# Antibody replacements against a Bacteroidota C-type lysozyme inhibitor

The antibody Fv in this review covers a patch of strands and connecting loops on a C-type lysozyme inhibitor domain-containing protein from Bacteroidota. This surface mixes charged and polar side chains with small hydrophobic spots and exposed backbone.

Target: MRHTYLFVLLTFVATSISTSCIKEKETQPMSCVLETANAVFTEASIEVTYTLEVSGDYQVASFYYYDETGKVIIENPTGPSSITVALTNQKLLKAGAEGSVKTGAMKVSYTAQTNTNLYTGSDQCVQTTQ

Starting design: VH: QVQLVQSGAEVKKPGASVKVSCKASGYTFTDYVIHWVRQAPGQGLEWMGETVPEIGLITYNEKFKGKATMTRDTSTSTAYMELSSLRSEDTAVYYCTIPLNPQTKLGYWGQGTLVTVSS VL: DIVMTQTPLSLSVTPGQPASISCRSSQSVLLFSTTNFLEWYLQKPGQSPKLLIYKGSNRASGVPDRFSGSGSGTGFTLKISRVEAEDVGVYYCFQSYEFPPTFGGGTKLEIK

Co-folded model of the target and the binder:
């Protein structure tokens, strides 16, 4: 699934007979739906940093995180992103992303450090050549 | 075009329960936290709690824990607040409100629902 | 809990004259030394509250420019440069810096 490789012998019909073990390297985009596990903090207030990390051949359709108003959606982000927000009333720590990778990666995460607790969460989507 | 339309006024006896509804329209219901605020007659405003509608997460002001139960139905874009074991001091107008702006908490308000508890 | 104290409890103002309402918080509501989590609301008689000012000093959409908010940290002021009859009601400050969010006790504005 994540390593979709197509055996197509057509690319060398005119040039050469490749060995039967040669795979025609055509990496298809892999769909990614990323979502950190839900977490709820108990402090009166917290500062959380949400991060979208990307590398290689990717496309991010959307990145979201939770701030005090609810779900904030950034459509078609142009690259990695790091956003720090304060939360007091809205207690949910959650981020996600939707997109695809050919040969590359997408990762969403959050980190919040308090005097008594460390809150972290992440999810990632990675496709490499076989 | 944004609307928060609350259910009508209720008169209840002590010991009963009431469920107030708040029907949202004109925006994506699951994107915004829904707050509940009460106002007893002749008194100020008091924040009761909030609902994260996408996942149904509820955070109560401790004062109202056990008194109020907040729920929502995403298929009808409606938030609910049920008050149990009603007493005369629960007589108040109850508002639902949403931010609609990432810089505010209580940006748009429903019309309020008067709950009267009398014997 | 952060206690929000408003003064005065009420005021009577001649139309066309200025008005000033104070709100003090029991602790700072200034985040990152940049952003005050302080809002002002007006509740006109028989109506739901309406947002006037957010982040201490920013007017909400549709709010006349005779309303202004100022202050930072623990002390905030709402000013009305020329009071009009439609400004009658109860004004509330509100902090959303620390859970649980809390309102001030309200300031009633009347026309003299």
């Amino acid at each position: 699934m994540r390593h979709t490789y197509l055996f197509v012998l057509l690319t060398f019909v005119a040039t050469s007979i490749s060995t039967s073990c040669i795979k025609e390297k055509e990496t298809q985009p892999m769909s990614c739906v990323l979502e950190t596990a839900n977490a709820v903090f108990t402090e009166a207030s917290i500062e959380v940093t949400y991060t979208l990390e990307v590398s290689g051949d990717y496309q991010v359709a959307s990145f979201y995180y939770y701030d005090e108003t609810g779900k904030v959606i950034i459509e078609n982000p142009t690259g990695p992103s790091s956003i720090t927000v304060a939360l007091t009333n809205q207690k949910l720590l959650k981020a996600g992303a939707e997109g695809s990778v050919k040969t590359g990666a997408m990762k969403v995460s959050y980190t919040a450090q308090t005097n008594t607790n460390l809150y972290t969460g992440s999810d990632q989507c990675v496709q490499t050549t076989q | 075009q944004v609307q928060l339309v609350q259910s009508g006024a209720e008169v209840k006896k002590p010991g009963a329960s009431v469920k107030v509804s708040c029907k949202a329209s004109g925006y994506t219901f699951t994107d915004y936290v829904i707050h509940w605020v009460r106002q007893a007659p002749g008194q100020g405003l008091e924040w009761m709690g909030e609902t994260v509608p996408e996942i149904g997460l509820i955070t109560y002001n401790e004062k109202f824990k056990g008194k109020a139960t907040m729920t929502r139905d995403t298929s009808t874009s409606t938030a609910y607040m049920e008050l149990s074991s009603l007493r005369s001091e629960d007589t108040a107008v109850y508002y639902c409100t949403i931010p609609l702006n990432p810089q505010t908490k209580l940006g748009y308000w429903g019309q309020g629902t008067l709950v009267t508890v009398s014997s | 809990d952060i206690v929000m104290t408003q003064t005065p409890l009420s005021l009577s103002v001649t139309p066309g004259q200025p008005a000033s309402i104070s709100c003090r918080s029991s602790q700072s509501v200034l985040l990152f030394s940049t952003t005050n989590f302080l809002e002002w609301y007006l509740q006109k008689p028989g109506q739901s509250p309406k947002l006037l000012i957010y982040k201490g000093s920013n007017r909400a959409s549709g709010v006349p420019d005779r309303f202004s908010g100022s202050g930072s940290g623990t002390g905030f002021t709402l000013k009305i440069s020329r009071v009009e009859a439609e400004d009658v009601g109860v004004y509330y400050c509100f902090q959303s810096y620390e859970f649980p969010p809390t309102f001030g006790g309200g300031t009633k504005l009347e026309i003299k």

All structures and binding outcomes here are computed predictions, with no experimental measurements behind them. Binder residues are marked HC (heavy chain) or LC (light chain), and unmarked residues belong to the target. Numbering is sequential along each chain rather than following an antibody scheme.

## Trial 1: HC Y32L and LC E98L

The predicted effect of HC Y32L with LC E98L is negative, so the starting design stays. There, HC Tyr32 grazes Thr69 and LC Glu98 rests against Ala44. The variant has no reliable pose, so contacts cannot explain the decline.

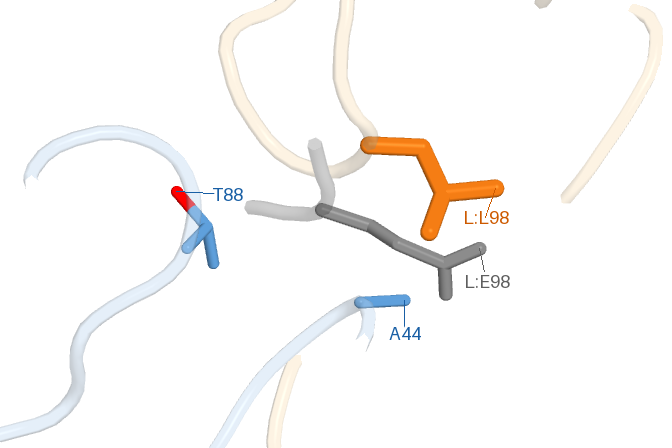
LC E98L is shown near Ala44 and Thr88, with the old side chain gray, the new one orange and target residues blue. Here and below, any dashes link polar atoms that lie close in one sampled model; some don't hold up in repeat predictions, and the text doesn't count them.

## Trial 2: HC E50N and HC L57S

HC E50N and HC L57S, both in CDR-H2, have a negative predicted effect and are dropped. HC Glu50 lies against Asn89 and Gln90 and hydrogen-bonds to the latter's backbone, whereas asparagine hardly reaches either. HC Leu57 covers Val40 and Leu92, while serine makes no lasting contact. Both shorter side chains probably leave useful surface uncovered.

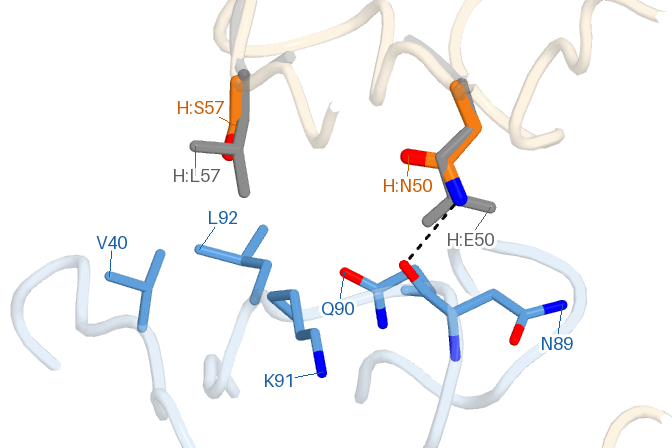
HC E50N and HC L57S appear with Val40, Asn89, Gln90 and Leu92.

## Trial 3: HC V33H, HC T104D and LC E98F

Combining HC V33H, HC T104D and LC E98F gives a positive predicted effect, and all three enter the best design so far. In CDR-H1, HC Val33 contacts Thr69 and Gln90. Histidine keeps its backbone hydrogen bond with Thr69, adds a bond to the Glu68 backbone, and lies against Thr69, Gly70 and Lys91.

The pose shifts, and HC Glu50 trades its Asn89 contact and Gln90 hydrogen bond for a salt bridge with Lys91. HC Asp104 loses threonine's faint touch on Thr69, while LC Phe98 leaves Ala44 and only brushes Asn89. The polar histidine ring and new charge pair plausibly help, though no replacement is tested alone.

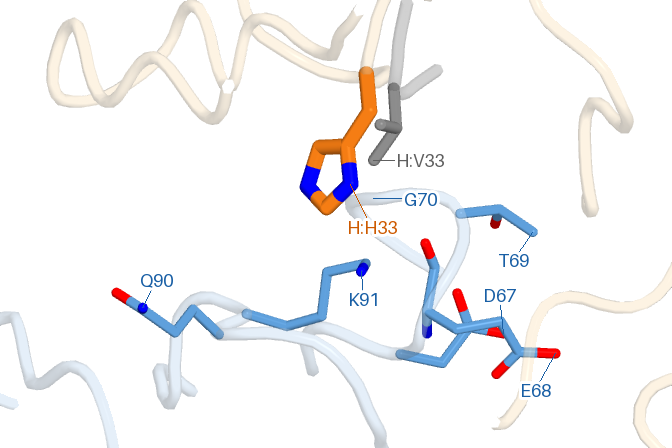
HC V33H is shown with Glu68, Thr69, Gly70, Gln90 and Lys91.

## Trial 4: HC D31F and HC Y32K

With HC D31F and HC Y32K, the predicted effect is strongly negative, and neither is kept. HC Asp31 holds Lys71 through both a backbone hydrogen bond and a salt bridge. Phenylalanine preserves the backbone bond and reaches Ile73, but cannot pair charges. HC Lys32, like the tyrosine, only skims the target. Removing an acid and adding a base near Lys71 probably spoils the charge match.

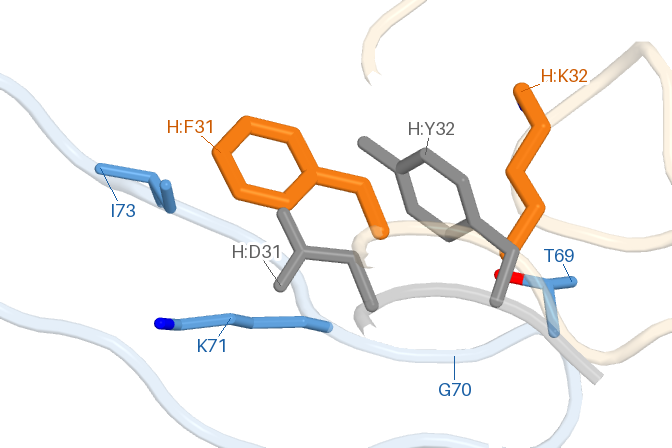
HC D31F and HC Y32K appear beside Thr69, Gly70, Lys71 and Ile73.

## Trial 5: HC H33Y and HC L100P

HC H33Y plus HC L100P has a negative predicted effect, leaving the best design so far unchanged. HC Tyr33 adds packing against Tyr66 and Glu68, but hydrogen-bonds to the backbone of Leu92 instead of Glu68. In CDR-H3, HC Pro100 loses most of leucine's contact with Thr69. Either loss could outweigh the added packing.

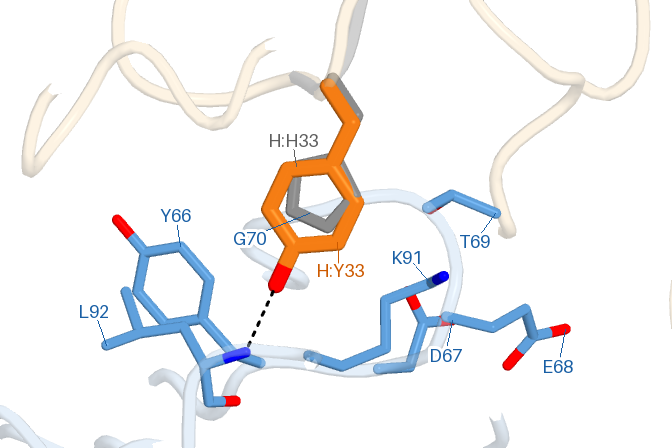
HC H33Y is drawn with Tyr66, Glu68, Thr69, Lys91 and Leu92.

## Trial 6: HC T30L, HC V52M and LC L31F

A strongly negative predicted effect follows HC T30L, HC V52M and LC L31F, which are discarded. Beforehand, HC Thr30 grazes Tyr66, HC Val52 grazes Leu92, and LC Leu31 fits against Ser45 and Ala86. All three side chains grow, so crowding is possible, but there is no dependable pose to confirm it.

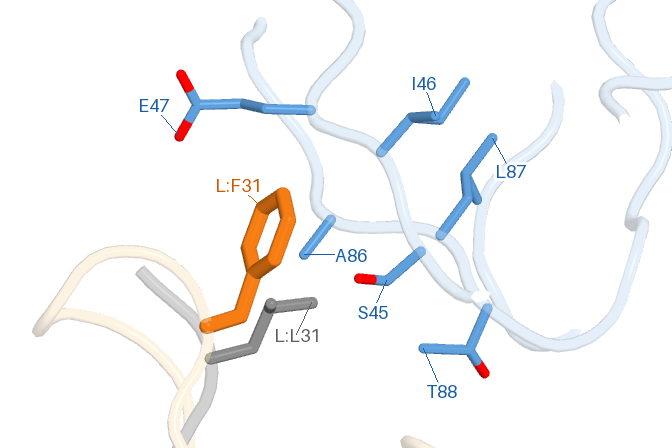
LC L31F is shown near Ser45, Glu47, Ala86 and Thr88.

## Trial 7: HC E50L and HC Q103Y

For HC E50L with HC Q103Y, the predicted effect is strongly negative, and the pair is dropped. HC Leu50 gives up the salt bridge and scarcely meets Lys91. HC Tyr103 retains glutamine's packing and backbone bond at Ile73, adding contact with Val72 and a bond to the Lys71 backbone. The lost charge pair may outweigh these gains, although LC contacts with Ala86 and Thr88 are also reduced.

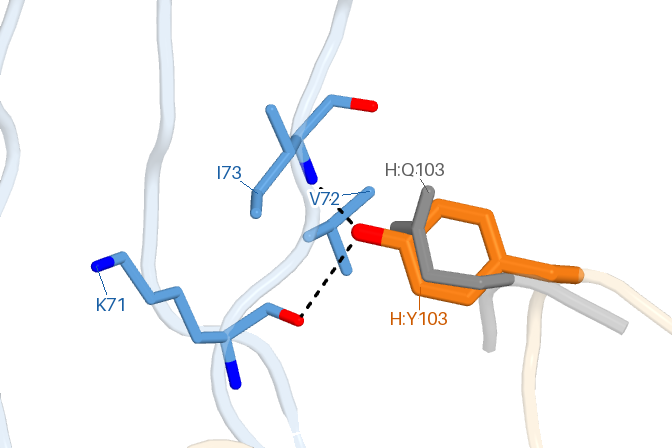
HC Q103Y appears alongside Lys71, Val72 and Ile73.

## Trial 8: HC Y32N and HC Q103W

Together, HC Y32N and HC Q103W have a strongly negative predicted effect and are set aside. HC Tyr32 lightly borders Thr69 through Lys71, while HC Gln103 hydrogen-bonds to the Ile73 backbone. The variant cannot be placed with confidence, leaving the cause unresolved.

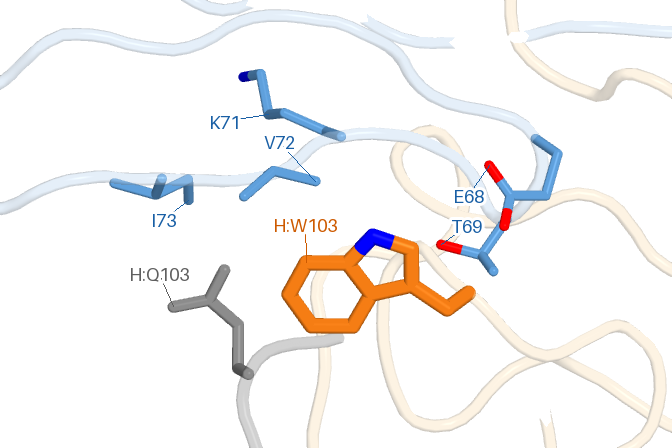
HC Q103W is laid onto the earlier design's pose near Lys71, Val72 and Ile73.

## Trial 9: HC H33Q, HC P102I and LC F37Q

The predicted effect of HC H33Q, HC P102I and LC F37Q is strongly negative, so none carries forward. They remove the rings of HC His33 at the Thr69 loop, HC Pro102 against Val72, and LC Phe37 against Ala86 and Thr88. More flexible residues may fit these surfaces less well, but the new pose is uncertain.

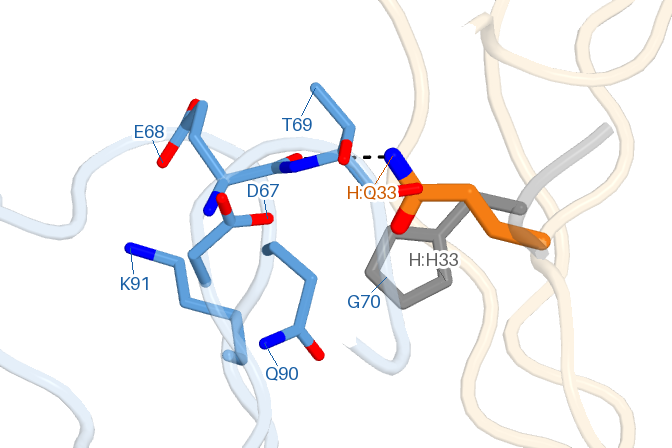
HC H33Q is drawn with Glu68, Thr69, Gly70 and Lys91.

## Trial 10: HC E54G and LC F37Y

Pairing HC E54G with LC F37Y produces a strongly negative predicted effect, and both are rejected. HC Glu54 touches Leu92 and forms a salt bridge with Lys94, despite the like charge of nearby Glu35. Glycine removes that side chain, while tyrosine adds a hydroxyl where LC Phe37 meets Ala86 and Thr88. Either could hurt, and no trustworthy pose separates them.

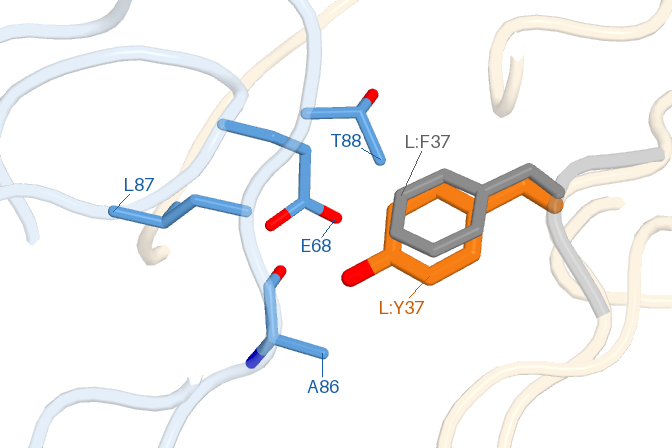
LC F37Y is overlaid on the earlier design's pose beside Glu68, Ala86 and Thr88.

## Trial 11: HC D31H, HC I55L and LC S96T

HC D31H, HC I55L and LC S96T are strongly negative in predicted effect and are not retained. HC Leu55 preserves the contacts with Asn38 and Leu92, and LC Thr96 preserves backbone hydrogen bonds to Thr88 and Asn89. HC His31 keeps its backbone bond with Lys71 but loses the salt bridge, echoing trial 4. Charge is a likely factor, though HC His33 also loses its Glu68 bond and HC Leu57 leaves Val40.

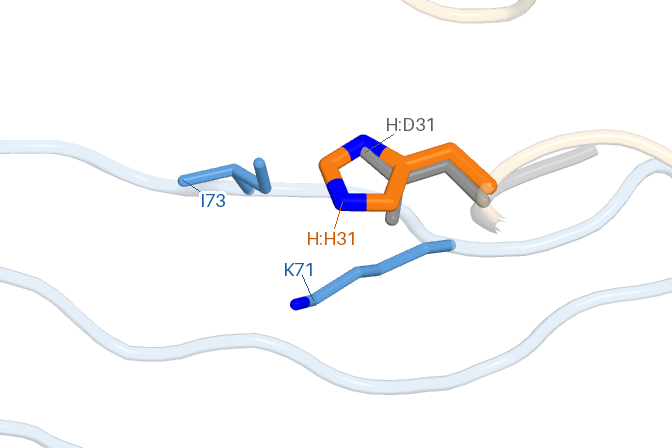
HC D31H is shown beside Lys71 and Ile73.

## Trial 12: HC N101S and LC F99Y

With HC N101S and LC F99Y, the predicted effect is positive, and both join the best design so far. Neither HC Asn101 nor HC Ser101 holds a steady contact. In CDR-L3, LC Tyr99 keeps phenylalanine's packing against Asn89 and adds a hydrogen bond to Lys91. Elsewhere, HC Thr59 gains a bond to Asn89, and HC Pro102 reaches Gly70 and Lys71. The added hydroxyl plausibly suits this polar loop, but the serine may contribute by adjusting CDR-H3.

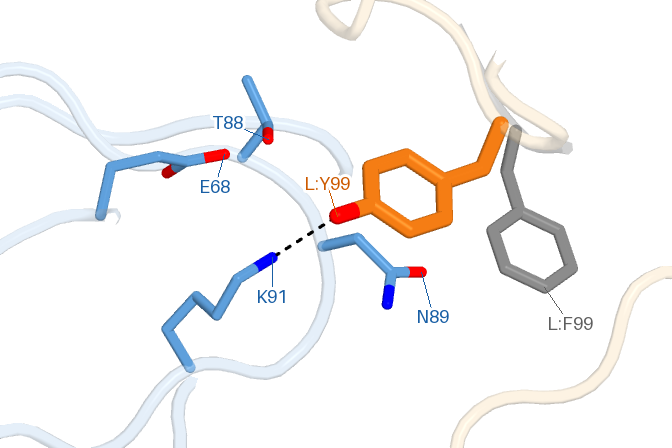
LC F99Y appears with Glu68, Thr88, Asn89 and Lys91.

## Trial 13: HC V52W and LC F32S

Introducing HC V52W and LC F32S has a strongly negative predicted effect, so neither stays. HC Val52 only brushes Leu92, whereas LC Phe32 spreads over Ile46, Glu47 and Ala86. Tryptophan may be too bulky and serine too small, although the variant yields no reliable pose.

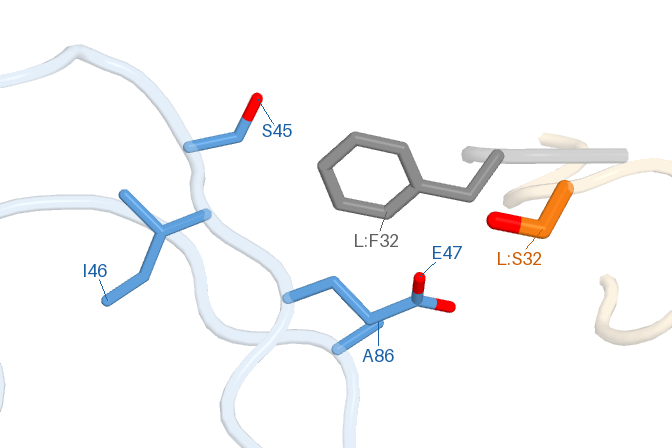
LC F32S is laid onto the earlier design's pose near Ile46, Glu47 and Ala86.

## Trial 14: HC H33L, HC L57Y and LC F37S

For HC H33L, HC L57Y and LC F37S, the predicted effect is strongly negative, and the best design so far stands. Leucine cannot reproduce the side-chain hydrogen bond from HC His33 to Glu68. Tyrosine adds bulk where HC Leu57 meets Val40 and Gln90, and serine removes the LC Phe37 ring from Glu68, Ala86 and Thr88. Without a dependable pose, these remain possible causes.

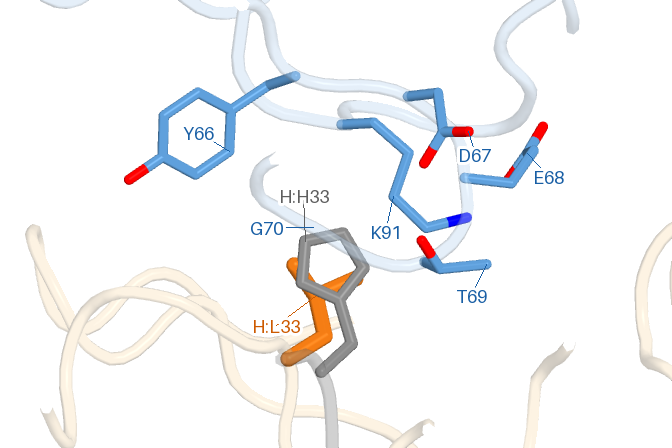
HC H33L is drawn with Tyr66, Glu68, Thr69, Gly70 and Lys91.

## The resulting design

The overall best design comes from trial 12 and carries HC V33H, HC N101S, HC T104D, LC E98F and LC F99Y. Their combined predicted effect relative to the start is strongly positive, and the interface is modelled with confidence.

Final design: VH: QVQLVQSGAEVKKPGASVKVSCKASGYTFTDYHIHWVRQAPGQGLEWMGETVPEIGLITYNEKFKGKATMTRDTSTSTAYMELSSLRSEDTAVYYCTIPLSPQDKLGYWGQGTLVTVSS VL: DIVMTQTPLSLSVTPGQPASISCRSSQSVLLFSTTNFLEWYLQKPGQSPKLLIYKGSNRASGVPDRFSGSGSGTGFTLKISRVEAEDVGVYYCFQSYFYPPTFGGGTKLEIK

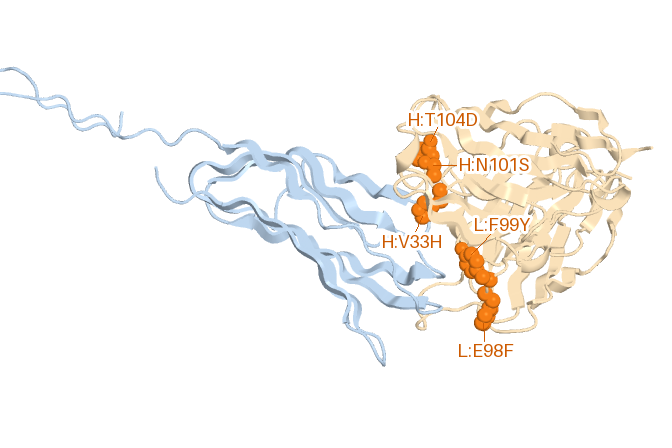
The whole complex shows the target in pale blue and the binder in pale orange, with side chains that differ from the start as orange spheres.

## What this target wants from a binder

The predictions favor acids facing the target's lysines: HC Asp31 at Lys71, HC Glu50 at Lys91 and HC Glu54 at Lys94. They also favor rings that both pack and hydrogen-bond, namely HC His33 at Glu68 and Thr69, and LC Tyr99 at Asn89 and Lys91. HC Gln103 supplies an amide for the Ile73 backbone.

Nonpolar side chains complete the modelled interface. LC Leu31, LC Phe32 and LC Phe37 cover the strands around Ala86, HC Ile55 and HC Leu57 meet Leu92 and Val40 respectively, and HC Pro102 lies along Thr69 through Val72.

The predictions argue against removing those acids, enlarging HC Val52, shrinking HC Leu57 or LC Phe32, and replacing HC Tyr32, HC His33 or LC Phe37. Because every trial combines replacements, each single-position preference remains an inference.